The target, methylated-DNA--[protein]-cysteine S-methyltransferase from Holospora: MNSVFDLNKIFLHSDKISDEGVYRQSLKASWIDTKLGPMIAISDETNLYLLEFADGKGLKRKIERLKRATKAVIIQKSTALIESVALELEFYFDRKIRQFMTPLHFLGSLFQNLVYEELMRIPYGQTRNYKAQASALGKSKAYRAVANANAANQFSIIVPCHRVINSNGALGGYSGGITRKQWLINHERCHV

The starting nanobody, numbered sequentially along its chain: QVQLVESGGGLVQAGGSLRLACIASGRRVSLLNKAWFRQAPGKEREFVAAIASSDGETYYGESVKGRFTISRDNAKNTVYLQMNRLKPEDTAVYFCAASPVAARLLRDPRYIHFWGQGTQVTVSS

This is the structural model for those sequences.
Amino acid sequence: MNSVFDLNKIFLHSDKISDEGVYRQSLKASWIDTKLGPMIAISDETNLYLLEFADGKGLKRKIERLKRATKAVIIQKSTALIESVALELEFYFDRKIRQFMTPLHFLGSLFQNLVYEELMRIPYGQTRNYKAQASALGKSKAYRAVANANAANQFSIIVPCHRVINSNGALGGYSGGITRKQWLINHERCHV
Amino acid sequence: QVQLVESGGGLVQAGGSLRLACIASGRRVSLLNKAWFRQAPGKEREFVAAIASSDGETYYGESVKGRFTISRDNAKNTVYLQMNRLKPEDTAVYFCAASPVAARLLRDPRYIHFWGQGTQVTVSS
């Protein structure tokens, strides 16, 4: 099981960063307490790079991918962007906003980014099935690749992969777990 | 429900001054960063000024810097725009805006979650 202590082994504390590492990109990570449990957010000064549940499936793999893609050190420190998304999450859970505006930095391939763009077109309070998602992309035979892209989502809640379910109505998988997926779907439907 | 209500618009002679107010109401509105935008006929909305809810740091559009001042009264959930040395080019509908997104990012209207109805400011030559 992923835990807060396990994730802290990946991060460097800000007071231990050598200035002689000037060639490394620096990202900042902090925890956000939410109604659905703690989340980890990673950003620079302009974009969010990750938002995921602290006990989410595949979190360690997503962080390692992020480190490889950016060649960044990750420092445990908050940023104005992390504080902004934390406040957006509070308003989302309080049913005051339906949309997130914090800027995002996508690491995905061209195909993955098309999947995420299609996810963001699914309206608040609605769902789609995986087959419909693949068809909307013109890739009806690539259903497994679409599902894999959904699982690689950097931004739980904000990029709404929780809105995609199986064609038979079963929830399917979710990085934060099926209970959270059902909660998010119900939360949005009750607000509509 | 978060609501933003502007007041203080009107007709003013060039070189004059005007003060706009925006009263925010609703749950947790004191946490929202606030901004002013303006829109002249046939043009896109233009950033005017923003103020951070946390520390009161201010940001200004280049066309108004030095002439306009954004300020707040947290007890009244009110944000003000003091407009001095007004020019005919300042004629526009002025909109109050609010967002949980950091104030320095609010120059871009895509980051605004809540908009007021707007108040007309007309500067005659």

The site comprised a helical stretch of the target from Ala80 to Asp94, the following loop from Lys96 to Pro103, and a second loop carrying Glu45 and Thr46. The nanobody met it with CDR1 and CDR3. All structures and binding effects here were predictions and may be mistaken. Each variant carried swaps in the binder and was compared with the parent, the best design up to that point.

The first swap was Val101 to Leu, at a CDR3 position resting on target Met101. The variant ranked level with the parent and was not kept. Leucine also reached target Thr102, but binder His113 lost a hydrogen bond to the backbone of target Gln99, so gain and loss may have cancelled.

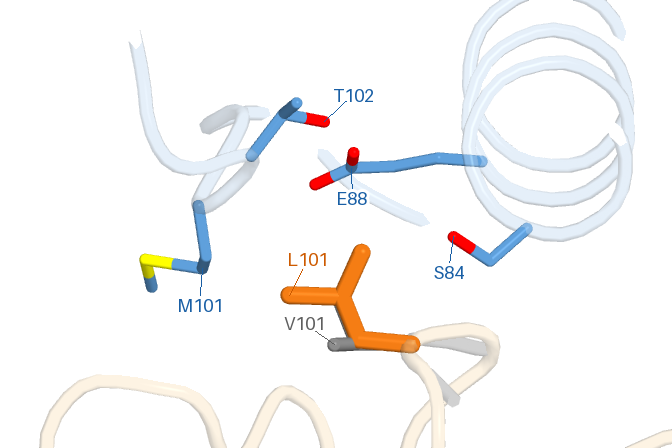
Val101 to Leu near target Met101 and Thr102, with the old side chain gray, the new one orange and target residues blue. The close-ups each come from a single predicted structure, whose polar contacts are dashed; the text counts only contacts that most of the models share.

In CDR1, Arg28 formed a salt bridge with target Glu90 and lay against Phe91. Changing Arg28 to Tyr was computed to be unfavorable. The variant could not be placed reliably, leaving open whether the bulky ring or the lost charge was responsible.

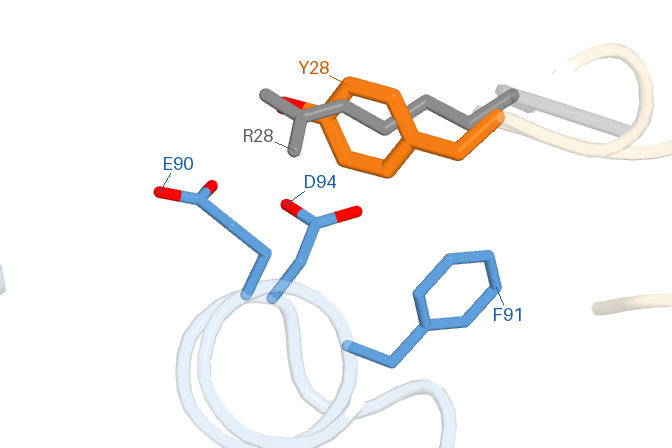
Arg28 to Tyr, with target Glu90, Phe91 and Asp94.

Tyr111 to Leu replaced a CDR3 ring that covered target Met101 and Pro103. This scored about the same, and the parent stayed. Leucine held only Met101, and binder Leu105 also left Pro103, suggesting that a smaller hydrophobic group could suffice here.

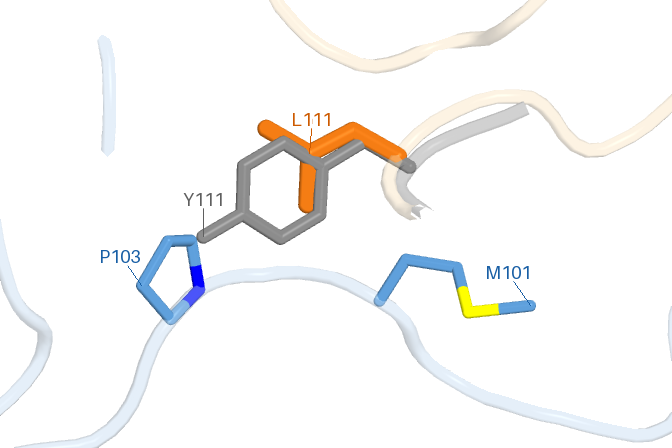
Tyr111 to Leu, with target Met101 and Pro103.

Arg104 to Ile and Leu105 to Ser came together in CDR3. The arginine had bound both the carboxylate and backbone of target Glu45, while the leucine touched Pro103. The variant was predicted to bind worse. Its position on the target was uncertain, but a small polar serine would plausibly cover a proline ring poorly.

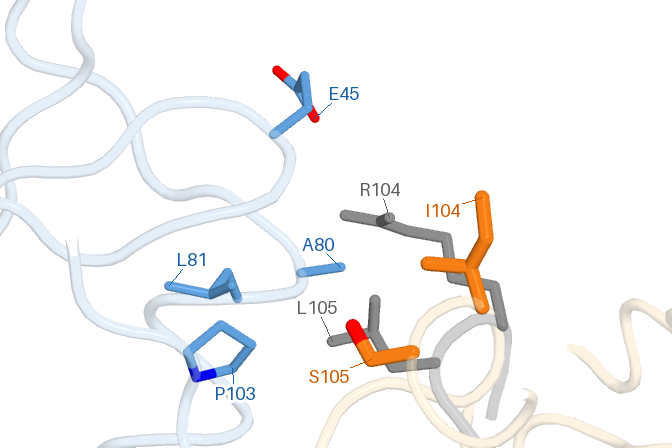
Arg104 to Ile and Leu105 to Ser, with target Glu45, Leu81 and Pro103.

Tyr111 to Trp enlarged the ring over target Met101 and Pro103. It ranked worse and gave no dependable model of the complex. Since leucine had been tolerated, the indole may have been too large.

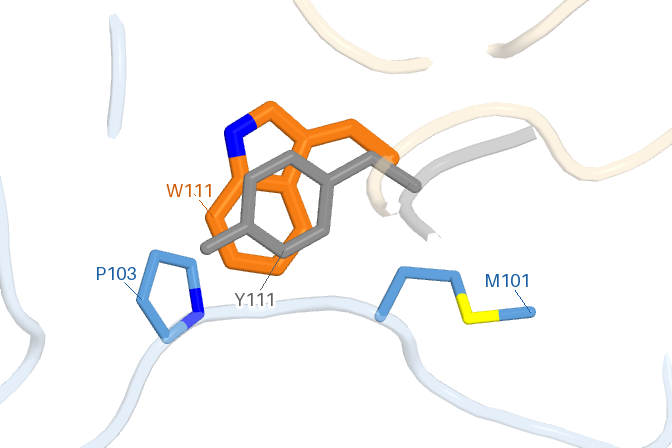
Tyr111 to Trp, with target Met101 and Pro103.

Next, Arg27 to Lys altered the CDR1 salt bridge to target Asp94, while Val101 to Gln put an amide where valine had met target Met101. The pair scored below the parent, with an unresolved binding mode. Lysine preserved the charge, so the polar glutamine was a reasonable suspect, although neither swap was tested alone.

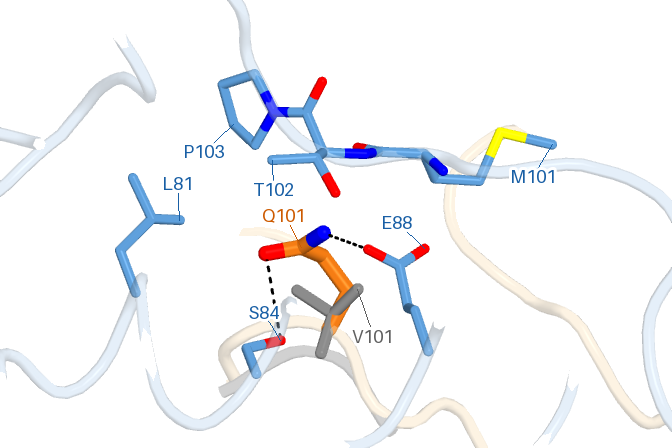
Val101 to Gln, with target Glu88, Met101 and Thr102.

Val101 to Pro, again beside target Met101, was combined with His113 to Tyr. This CDR3 histidine had hydrogen-bonded to target Glu88 and the Gln99 backbone while nestling against Ile97 and Met101. The combination was computed to be unfavorable. No trustworthy contacts emerged; tyrosine might have missed the histidine's polar partners, or proline might have distorted the loop.

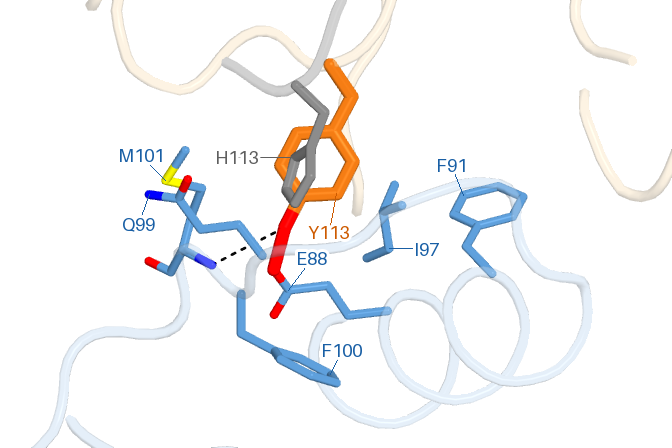
His113 to Tyr, with target Glu88, Ile97, Gln99 and Met101.

Leu31 to Arg changed a CDR1 residue lying on target Leu87, and Arg104 to Gly removed the side chain paired with target Glu45. This variant was predicted to bind better and became the parent. Arg31 kept the Leu87 contact and added a salt bridge to target Glu90, a natural fit for a long aliphatic stem with a charged tip. Gly104 made no lasting contact, and binder His113 lost its bond to target Gln99. The new salt bridge was a plausible source of the gain, though glycine could also have relaxed CDR3.

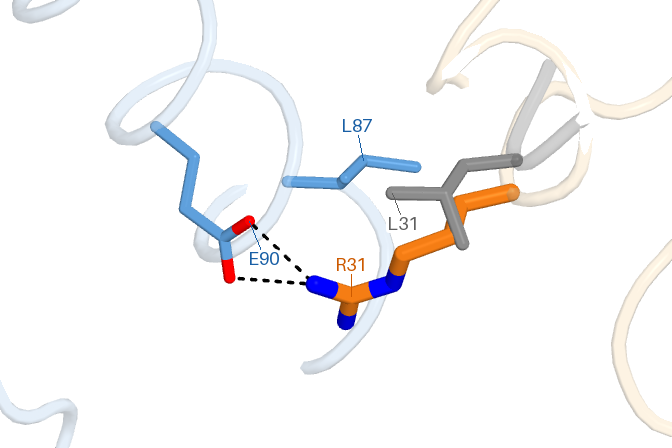
Leu31 to Arg, with target Leu87 and Glu90.

On that background, Leu32 to Trp and Tyr111 to Arg altered the contacts with target Phe91 and with Met101 and Pro103, respectively. The variant ranked worse and lacked a convincing placement. Crowding at Phe91 or charge on a nonpolar patch could each have been responsible.

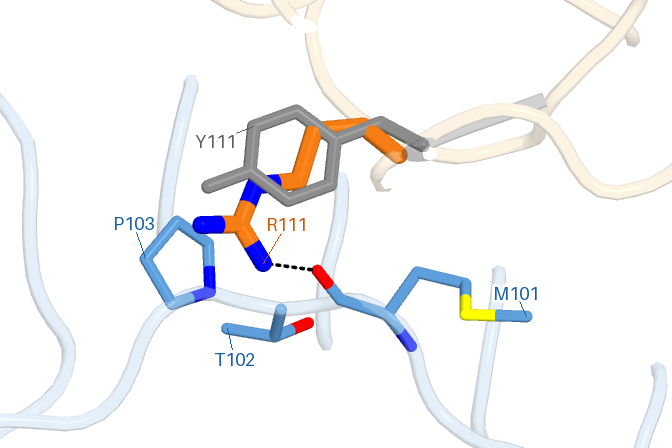
Tyr111 to Arg, with target Met101, Thr102 and Pro103.

Leu32 to Phe was paired with Phe114 to Trp, enlarging the residues against target Phe91 and Ile97. Together they scored far below the parent. With no reliable structure, overpacking of these neighboring hydrophobic contacts remained only a guess.

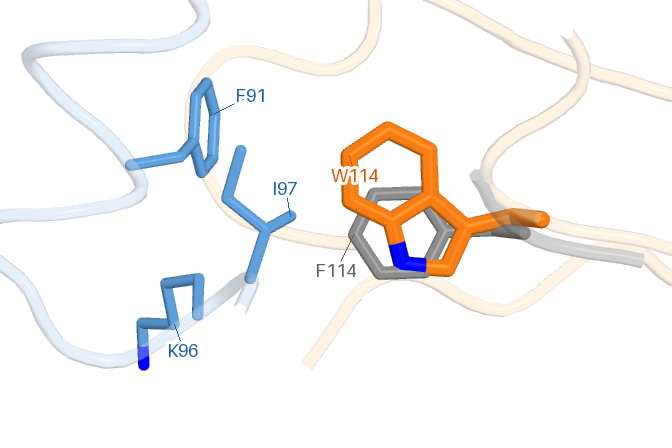
Phe114 to Trp, with target Phe91, Lys96 and Ile97.

In this parent, Arg28 bridged to target Glu90 and Asp94 and touched Phe91, while Val101 contacted target Glu88 and Met101. Arg28 to Gln with Val101 to Thr was predicted to bind worse. The complex was poorly defined; the loss of charge, the new hydroxyl beside methionine, or both may have mattered.

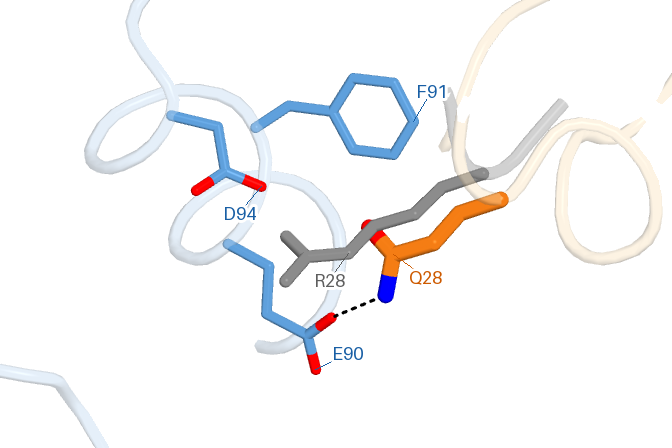
Arg28 to Gln, with target Glu90, Phe91 and Asp94.

Pro100 to Ile and Phe114 to Leu changed the CDR3 residues seated on target Leu87 and Glu88 and on Ile97, respectively. The pair was computed to be strongly unfavorable, and its contacts could not be trusted. Both replacements were hydrophobic, which hinted that shape or backbone restraint mattered too.

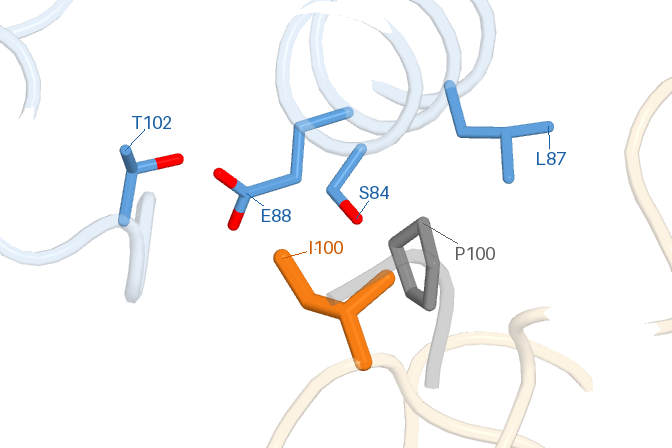
Pro100 to Ile, with target Ser84, Leu87 and Glu88.

Val101 to His introduced a polar ring where valine had touched target Glu88 and Met101, and Leu105 to Val shortened the side chain on target Pro103. This variant ranked far worse, without a settled binding mode. Histidine may have fitted badly, or valine may have fallen short of the surface.

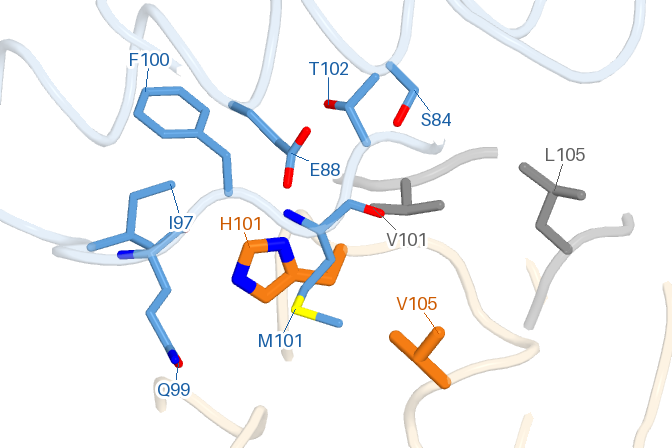
Val101 to His and Leu105 to Val, with target Ser84, Glu88 and Met101.

Arg28 to Gly removed the side chain engaging target Glu90, Asp94 and Phe91. With it came Ala102 to Pro, at a CDR3 residue that touched target Ala80 and made a backbone hydrogen bond to Ser84. The variant scored far above the parent and replaced it. Gly28 only grazed Phe91, and Pro102 kept the Ala80 contact but not the hydrogen bond, while binder Pro100 settled against Ser84. The contacts alone did not explain so large a gain. Proline may have stiffened the loop in a useful shape, but glycine's share was unknown.

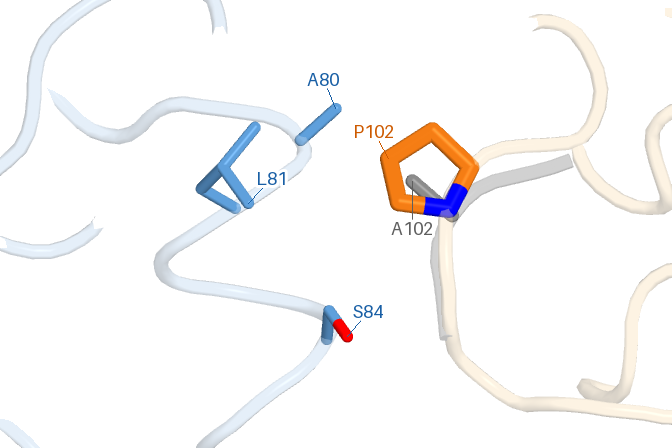
Ala102 to Pro, with target Ala80, Leu81 and Ser84.

Pro102 to Asn then changed only the residue against target Ala80. It was predicted to bind far worse. Asparagine kept that contact and restored this position's backbone bond to target Ser84, yet binder Pro100 lost both its packing and its own backbone bond there. This supported the idea that Pro102 helped position the loop.

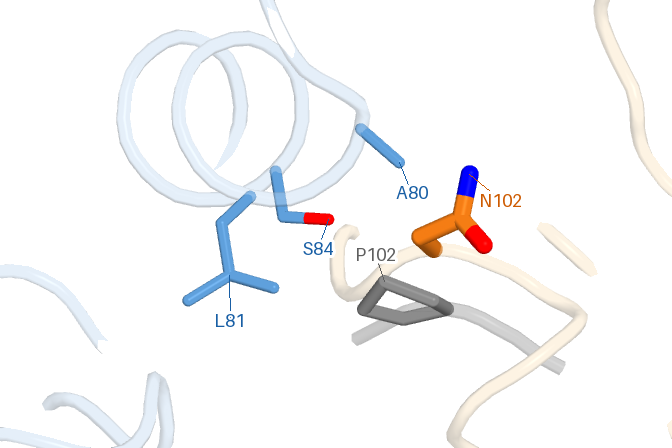
Pro102 to Asn, with target Ala80, Leu81 and Ser84.

Leu105 to Phe enlarged a side chain that had touched only target Pro103. The swap was computed to be favorable and was kept. The ring reached target Thr46 and Leu81 as well as Pro103, probably filling a largely nonpolar hollow that leucine could not span.

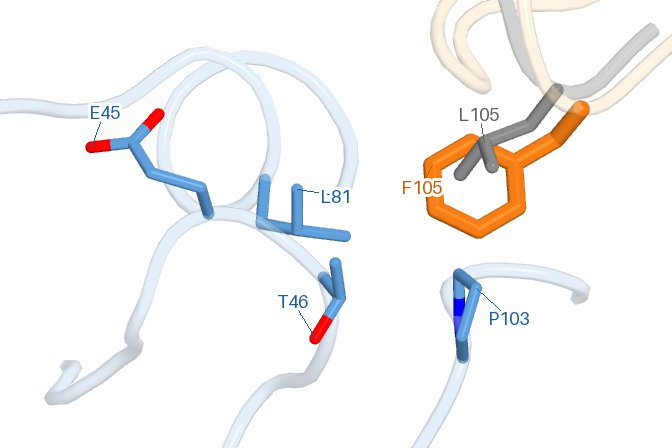
Leu105 to Phe, with target Thr46, Leu81 and Pro103.

That variant was the best overall, carrying Gly28, Arg31, Pro102, Gly104 and Phe105. It ranked far better than the starting nanobody, and its interface was predicted with confidence.

Its sequence: QVQLVESGGGLVQAGGSLRLACIASGRGVSRLNKAWFRQAPGKEREFVAAIASSDGETYYGESVKGRFTISRDNAKNTVYLQMNRLKPEDTAVYFCAASPVPAGFLRDPRYIHFWGQGTQVTVSS

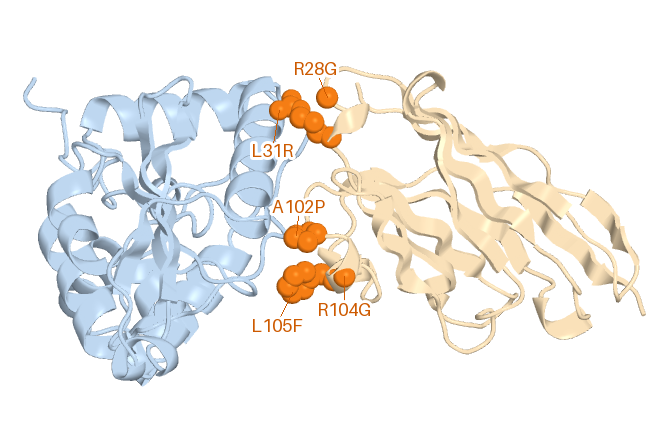
The final complex, with the target pale blue, the binder pale orange and side chains differing from the start as orange spheres.

Overall, the predictions favored closely fitted hydrophobic contacts with a few polar anchors. In CDR3, that meant Pro100 and Pro102 along the target helix, Phe105 among target Thr46, Leu81 and Pro103, and valine or leucine at 101 and tyrosine or leucine at 111 over target Met101. Binder His113 remained hydrogen-bonded to target Glu88, with Phe114 against target Phe91 and Ile97. In CDR1, the favored arrangement had Arg31 crossing target Leu87 to Glu90 and Leu32 on target Phe91. Salt bridges from binder positions 28 and 104 appeared dispensable in the combinations kept.

The predictions disfavored Tyr28, Trp111 and Asn102 individually. With less certainty, because the swaps came in pairs, they also argued against polar residues at 101, smaller ones at 105, aromatics at 32, and replacing Pro100, His113 or Phe114.